Student: The target is a core-binding (CB) domain-containing protein from Euryarchaeota.

Target sequence: MIKIIDQFLQELKVNGTEEKTITDYSKFLKNINRLKALEKWEKTDVNKYILEKHNECLTETVKIYKVRLKRFFTWAGKSELVNHLNT

Starting nanobody, numbered sequentially along the chain: QVQLVESGGGLVQPGGSLRLSCAASGFTFSRTIMNWVRQPPGKGLEWVSGIGSLGLRTTYADSVEGRFTIIRDNDKKMVYLQMTSLKTEDTAVYYCAREVPDDDSGFFYEIVVEGQGTQVTVSS

In silico complex, binder last:
Amino acid sequence: MIKIIDQFLQELKVNGTEEKTITDYSKFLKNINRLKALEKWEKTDVNKYILEKHNECLTETVKIYKVRLKRFFTWAGKSELVNHLNT
Amino acid sequence: QVQLVESGGGLVQPGGSLRLSCAASGFTFSRTIMNWVRQPPGKGLEWVSGIGSLGLRTTYADSVEGRFTIIRDNDKKMVYLQMTSLKTEDTAVYYCAREVPDDDSGFFYEIVVEGQGTQVTVSS
């Protein structure tokens, strides 16, 4: 569980990602993992998350969440969960 | 002025059930993530459960999963905690809480306790 998040964060570090961006991804991924283990997410989990976030947050904030979800799940080999999200 | 008013606590035997209520006012309830937290005697606050603004996402602490159910009613501005199979370890003051942004990044939230809570005592 946390190991897949750590692997992703190390990938970001190796590619020269700014520390603040890595910290933001870490907090974001750990928070949404509380909803359901990230390895078990399906497309419906992504859709439910985004639907509620449109109600809770500004449109610009939701765009950032979409970018983070797309980056993580594409890295994890599961782009089909997120390729429908417009940014 | 934000107000959260918890009720429904009481004394119950192990294995019993209670339903806690939380009446909310003074903020846009239907756009706000809500939580239940509890404070056992002589201990700090412990997160219990959370619910997304539309009721589509619910989360539970491992210690209560399968026994507690969080429910919201956006029309009445109410959050409930249905508790079953209660244990002595569930004895605590229970608070409902809203999630608010905690820094300038806009992507991190903190849980804010604002009510007086309701006492739940589980004892033989």

All structures and binding outcomes here are predictions from modelled complexes, not measurements.

The first trial makes R31→E, R57→Y and F107→W in the binder. What happens?

Tutor: R31 hydrogen-bonds to target N55, R57 forms salt bridges with target E52 and E56, and F107 rests against target T61, I64, Y65 and R68. The substitutions are predicted to weaken binding, so the start remains the incumbent. The N55 bond and the salt bridges disappear and W107 packs less widely, any of which may contribute.

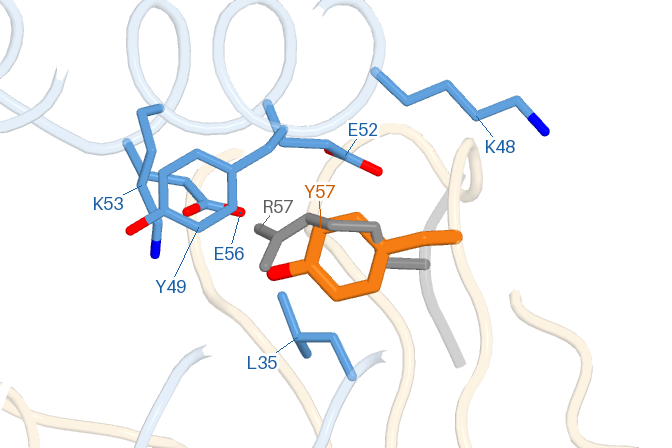
R57→Y near target L35, E52 and E56, with the old side chain gray, the new one orange and target residues blue. These views use one predicted model apiece and draw its polar contacts as dashes; the description keeps to bonds found in a majority of the models.

Student: What about I33→K, G52→F and L54→Q?

Tutor: I33 contacts target E56, G52 grazes target E52 and E56, and L54 lies against target E52 and N55. The modelled interaction gets much weaker. No reliable pose emerges; perhaps phenylalanine cannot fit where glycine sits.

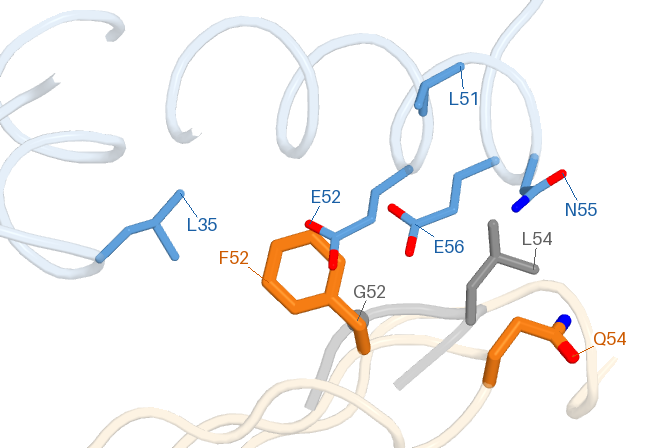
G52→F and L54→Q beside target E52, N55 and E56.

Student: And L56→H, R57→K and F107→I?

Tutor: The backbones of L56 and R57 bond to target E52, while F107 covers the patch around target I64. This set is predicted to be strongly deleterious. The binder's placement becomes uncertain, so contacts cannot explain why.

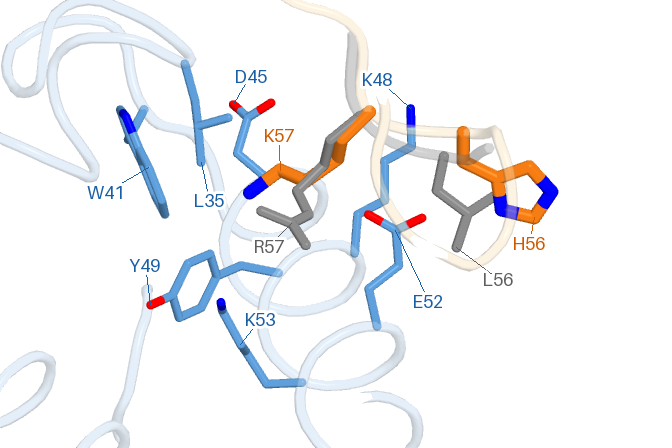
R57→K and L56→H, overlaid on the earlier pose, near target K48, Y49 and E52.

Student: How do I33→H, G52→E and L54→R fare?

Tutor: The old residues face target E52, N55 and E56. These substitutions are predicted to diminish binding sharply. There is no dependable pose, though a glutamate beside the target's glutamates could be repelled.

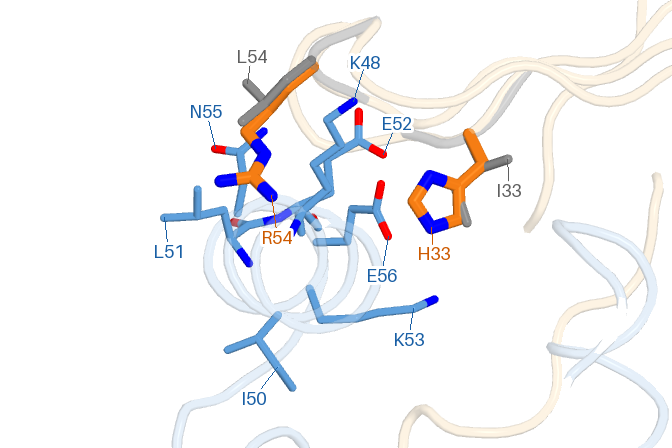
L54→R and I33→H, overlaid on the earlier pose, near target E52, N55 and E56.

Student: Next come S30→R, T59→V and F107→P.

Tutor: S30's backbone bonds to target N55, T59 touches target L35, and F107 leans on target Y65 and its neighbours. The modelled interaction gets far weaker, and the pose is unresolved. Proline might distort the binder's loop, but its effect is not isolated.

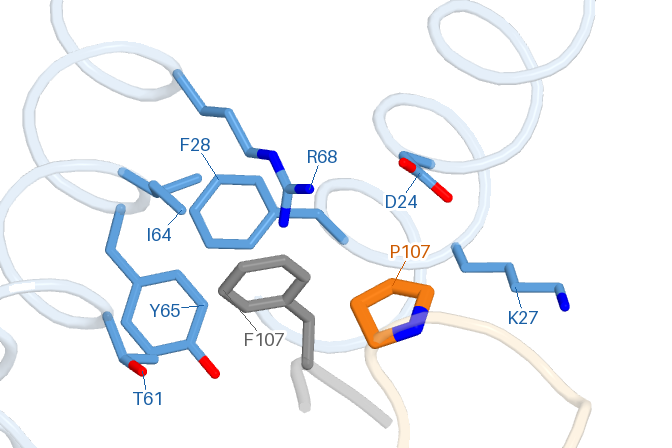
F107→P, overlaid on the earlier pose, near target I64, Y65 and R68.

Student: What do R57→I, P101→L and F107→Y do?

Tutor: R57 pairs with the target's glutamates but also sits near its positive K53. P101 has no lasting contact, and F107 lies against the helix bearing target Y65. The trial is predicted to boost binding greatly and becomes the incumbent.

I57 nestles against target L35, K48, Y49 and E52, keeping the backbone bond to E52. Y107 touches target D24 and hydrogen-bonds to target R68, while L101 makes no steady contact. Binder S53 gains a bond to target E52, and S105 reaches target K27. Isoleucine plausibly suits its partly nonpolar surroundings and avoids charge repulsion, though no substitution earns sole credit.

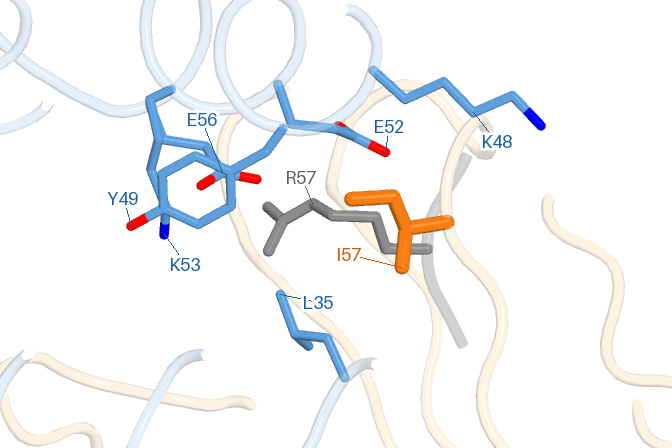
R57→I among target L35, K48, Y49 and E52.

Student: On that incumbent, what about L54→S, L56→V and T59→L?

Tutor: Both leucines lie against target E52, with L56 also reaching target K48 and L51; T59 meets target L35. The combination is predicted to weaken binding severely. No trustworthy pose remains, possibly because shorter side chains at 54 and 56 cover less of the helix.

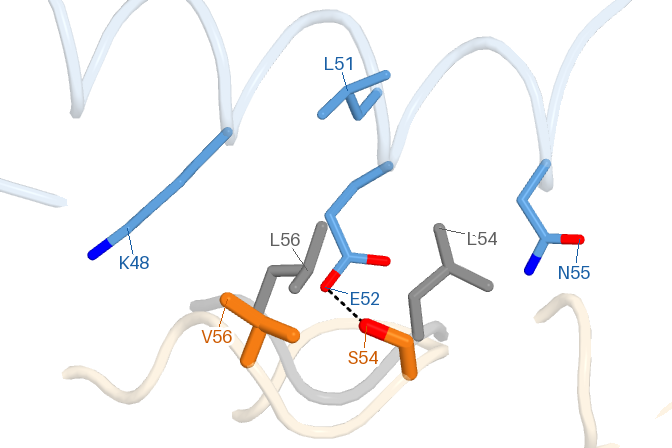
L56→V and L54→S beside target K48, L51, E52 and N55.

Student: And R31→H, G55→K and L56→K?

Tutor: R31 bonds to the backbone of target N55, and the G55 and L56 backbones bond to target E52. This is predicted to be highly deleterious. The pose is uncertain, but the lysines might strain the turn or repel target K48.

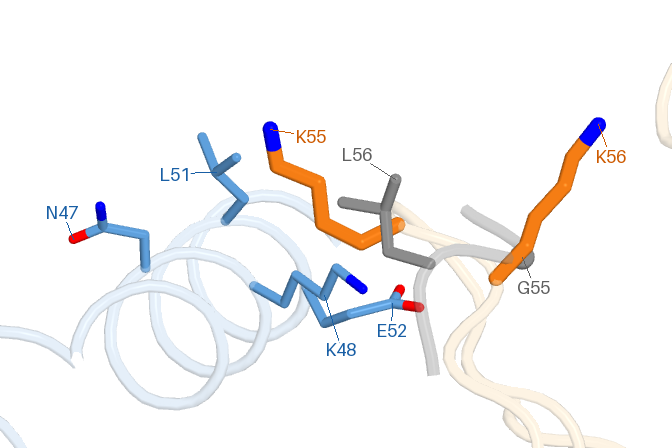
L56→K and G55→K, overlaid on the earlier pose, near target K48, L51 and E52.

Student: What follows from I33→K, L54→R and Y107→F?

Tutor: I33 touches target E56, L54 meets target E52 and N55, and Y107 bonds to target R68. The modelled interaction gets much weaker, without a convincing pose. Phenylalanine lacks tyrosine's hydroxyl, but the start accommodates it, so the long charged side chains may matter more.

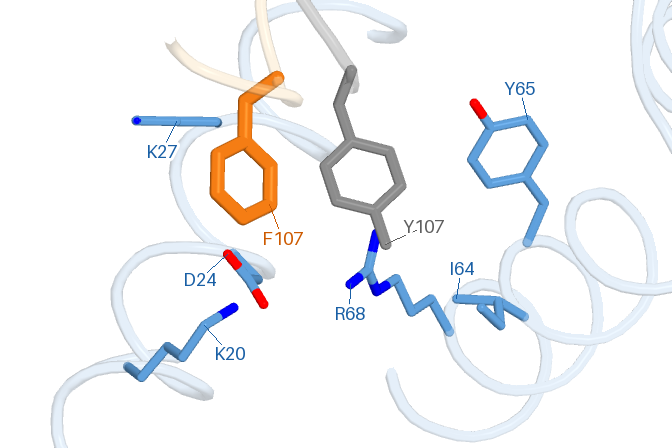
Y107→F, overlaid on the earlier pose, near target D24 and R68.

Student: How about I33→S, L101→P and F108→D?

Tutor: I33 rests on target E56, L101 has no stable partner, and F108 only brushes target R34 in this incumbent. The set is predicted to be roughly neutral and is not kept. S33 hydrogen-bonds to target E56, D108 grazes target K27, and S105 loses its contact there. Gains and losses may cancel.

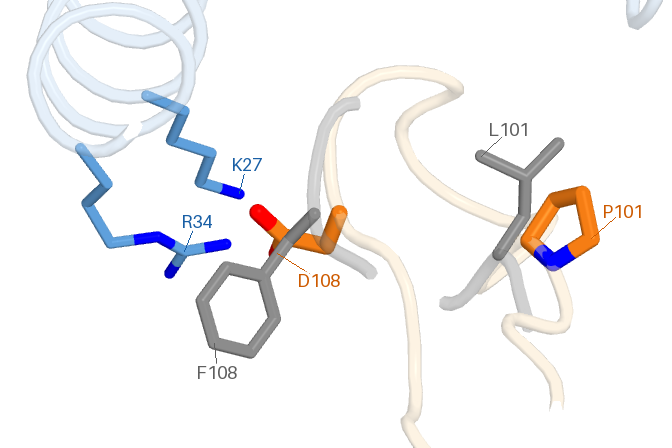
F108→D and L101→P with target K27 and R34.

Student: What of S53→T, G106→A and Y109→W?

Tutor: S53 hydrogen-bonds to target E52, N55 and E56, G106's backbone bonds to target Y65, and Y109 skims the surface around target E56. These substitutions are predicted to diminish binding greatly. W109 settles against target E56, but T53 stops bonding to it, and the backbone bonds from binder positions 57 and 106 vanish. Even added methyl groups may crowd these sites.

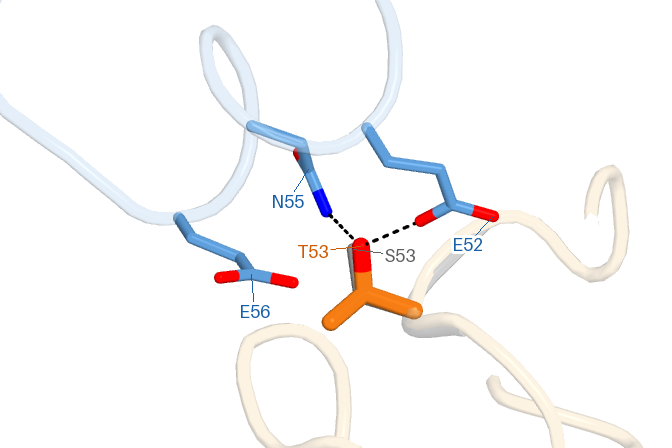
S53→T beside target E52, N55 and E56.

Student: And R31→T, L56→K and S105→W?

Tutor: R31 bonds to target N55, L56 covers target K48, L51 and E52, and S105 touches target K27. The modelled interaction gets far weaker, leaving no clear pose. Both trials containing L56→K fare badly, which suggests, without isolating it, that lysine is unwelcome near target K48.

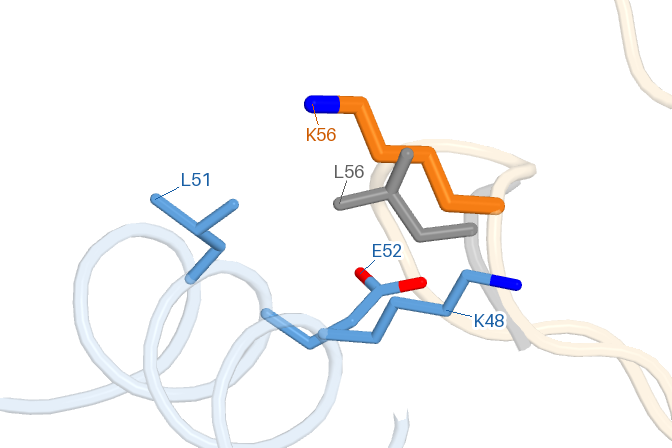
L56→K, overlaid on the earlier pose, near target K48, L51 and E52.

Student: What happens with R31→N, G52→A and S53→I?

Tutor: R31 and S53 both bond to target N55, and S53 also holds the target glutamates beside binder G52. The trial is predicted to be strongly deleterious. Its pose is unreliable, but losing serine's hydroxyl is a plausible cause.

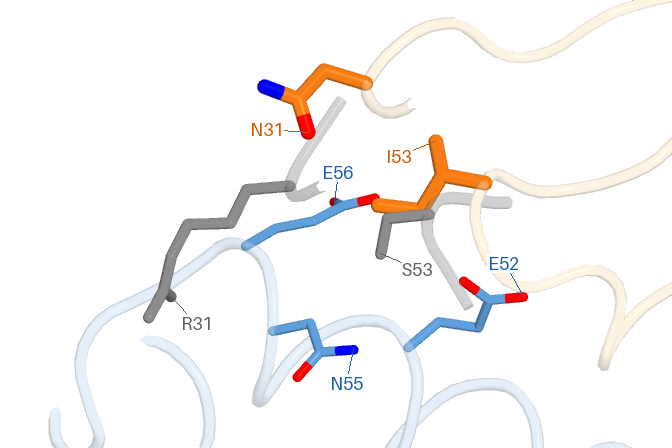
S53→I and R31→N near target E52, N55 and E56.

Student: How do S30→N, I33→S and Y107→G fare?

Tutor: S30's backbone bonds to target N55, I33 touches target E56, and Y107 contacts target D24 and R68. Together the substitutions are predicted to strengthen binding, giving a new incumbent.

N30 keeps the backbone bond, and S33 hydrogen-bonds to target E56. The backbones of G107 and G106 bond to target Y65 and R68 respectively. F108 settles onto target D24 and F28, while S105 leaves target K27. Glycine may let the loop fit more closely. I33→S also appears in the neutral trial, so it may not suffice alone.

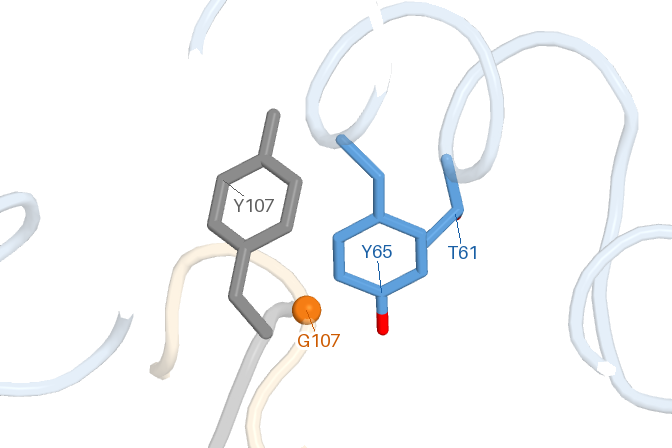
Y107→G near target T61 and Y65, with the old binder overlaid on the new pose.

Student: From there, what about S33→T, I57→F and G107→F?

Tutor: S33 bonds to target E56, I57 sits against target L35, K48, Y49 and E52, and G107 bonds to target Y65. The modelled interaction gets much weaker. Yet those bonds persist, F57 additionally reaches target W41 and D45, and F107 covers target T61, I64 and Y65. The contacts do not explain the loss.

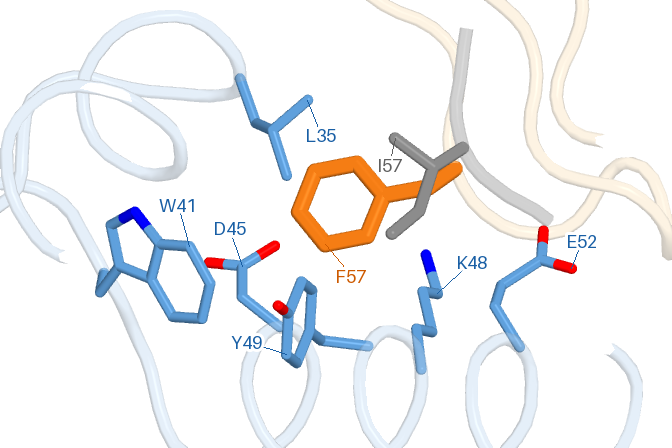
I57→F among target L35, W41, D45 and Y49.

Student: And N30→S with I57→F and G107→F?

Tutor: N30's backbone bonds to target N55, with I57 and G107 placed as before. This too is predicted to weaken binding greatly. S30 keeps the bond, the phenylalanines repeat their contacts, and F108 loses target R68. The shared phenylalanine pair is the likely cause, though neither is tested alone.

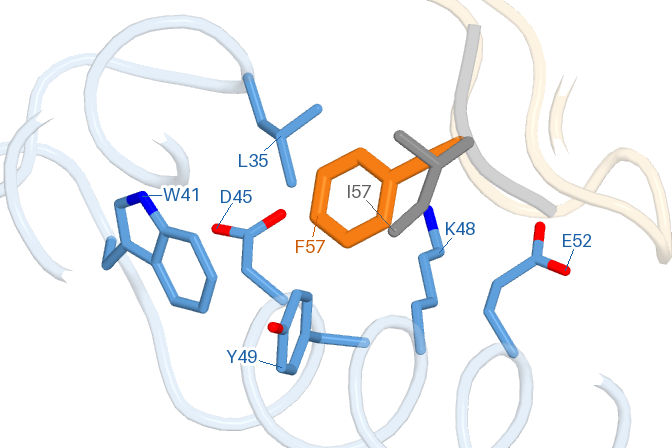
I57→F near target W41, K48, Y49 and E52.

Student: What do L54→Y, G106→A and Y109→R do?

Tutor: L54 lies along target L51, E52 and N55, G106 bonds to target R68, and Y109 lightly touches target K53 and its neighbours. The set is predicted to diminish binding. Y54 adds a bond to target N55 and A106 bonds to target F28's backbone, but S33 loses its bond to target E56 and F108 leaves target R68. Repulsion between R109 and target K53 may also contribute.

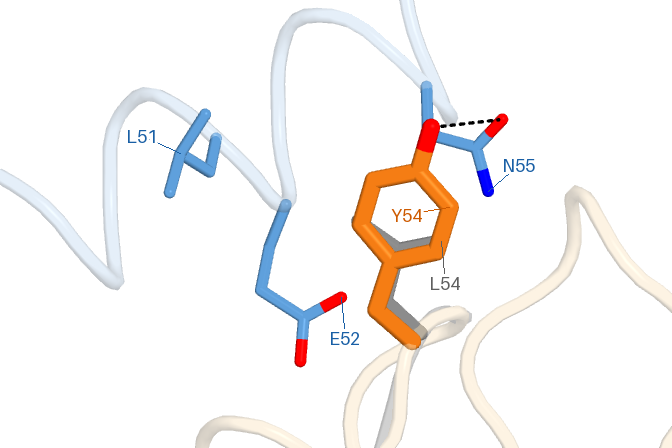
L54→Y beside target L51, E52 and N55.

Student: Which design is best overall?

Tutor: The incumbent carrying S30→N, I33→S, R57→I, P101→L and F107→G. Its modelled interaction is far stronger than the start's, and its interface is confidently predicted.

Final sequence: QVQLVESGGGLVQPGGSLRLSCAASGFTFNRTSMNWVRQPPGKGLEWVSGIGSLGLITTYADSVEGRFTIIRDNDKKMVYLQMTSLKTEDTAVYYCAREVLDDDSGGFYEIVVEGQGTQVTVSS

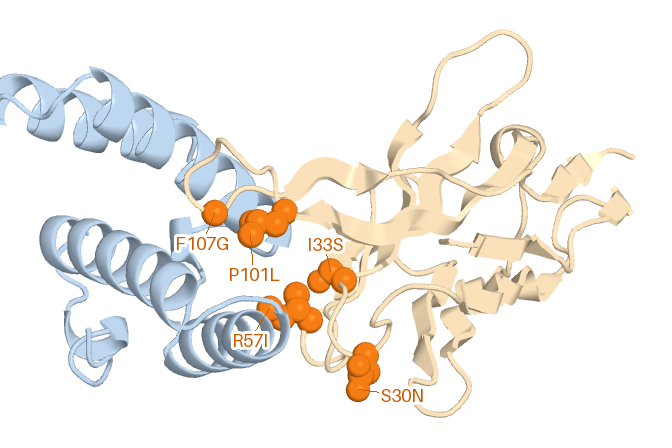
The final complex, with the target pale blue, the binder pale orange and side chains that differ from the start as orange spheres.

Student: What does this target want from a binder?

Tutor: The predictions favor a grip on target E52, N55 and E56. Binder residues 53 to 57 offer backbone hydrogen bonds to target E52, while serines at 53 and 33 supply small hydroxyl-bearing side chains, and positions 30 and 31 meet target N55. The favored binder keeps glycines at 52 and 55 and leucines at 54 and 56, with I57 and T59 against target L35. At the other patch, glycines at 106 and 107 bond through their backbones to target R68 and Y65, with aromatic F108 against target D24, K27, F28 and R68.

The predictions disfavor combinations that enlarge binder positions 52, 53 or 106, put positive charge at 54 to 56, or place an aromatic ring at 57. These preferences are inferred from grouped substitutions, and extra contacts alone do not ensure stronger predicted binding.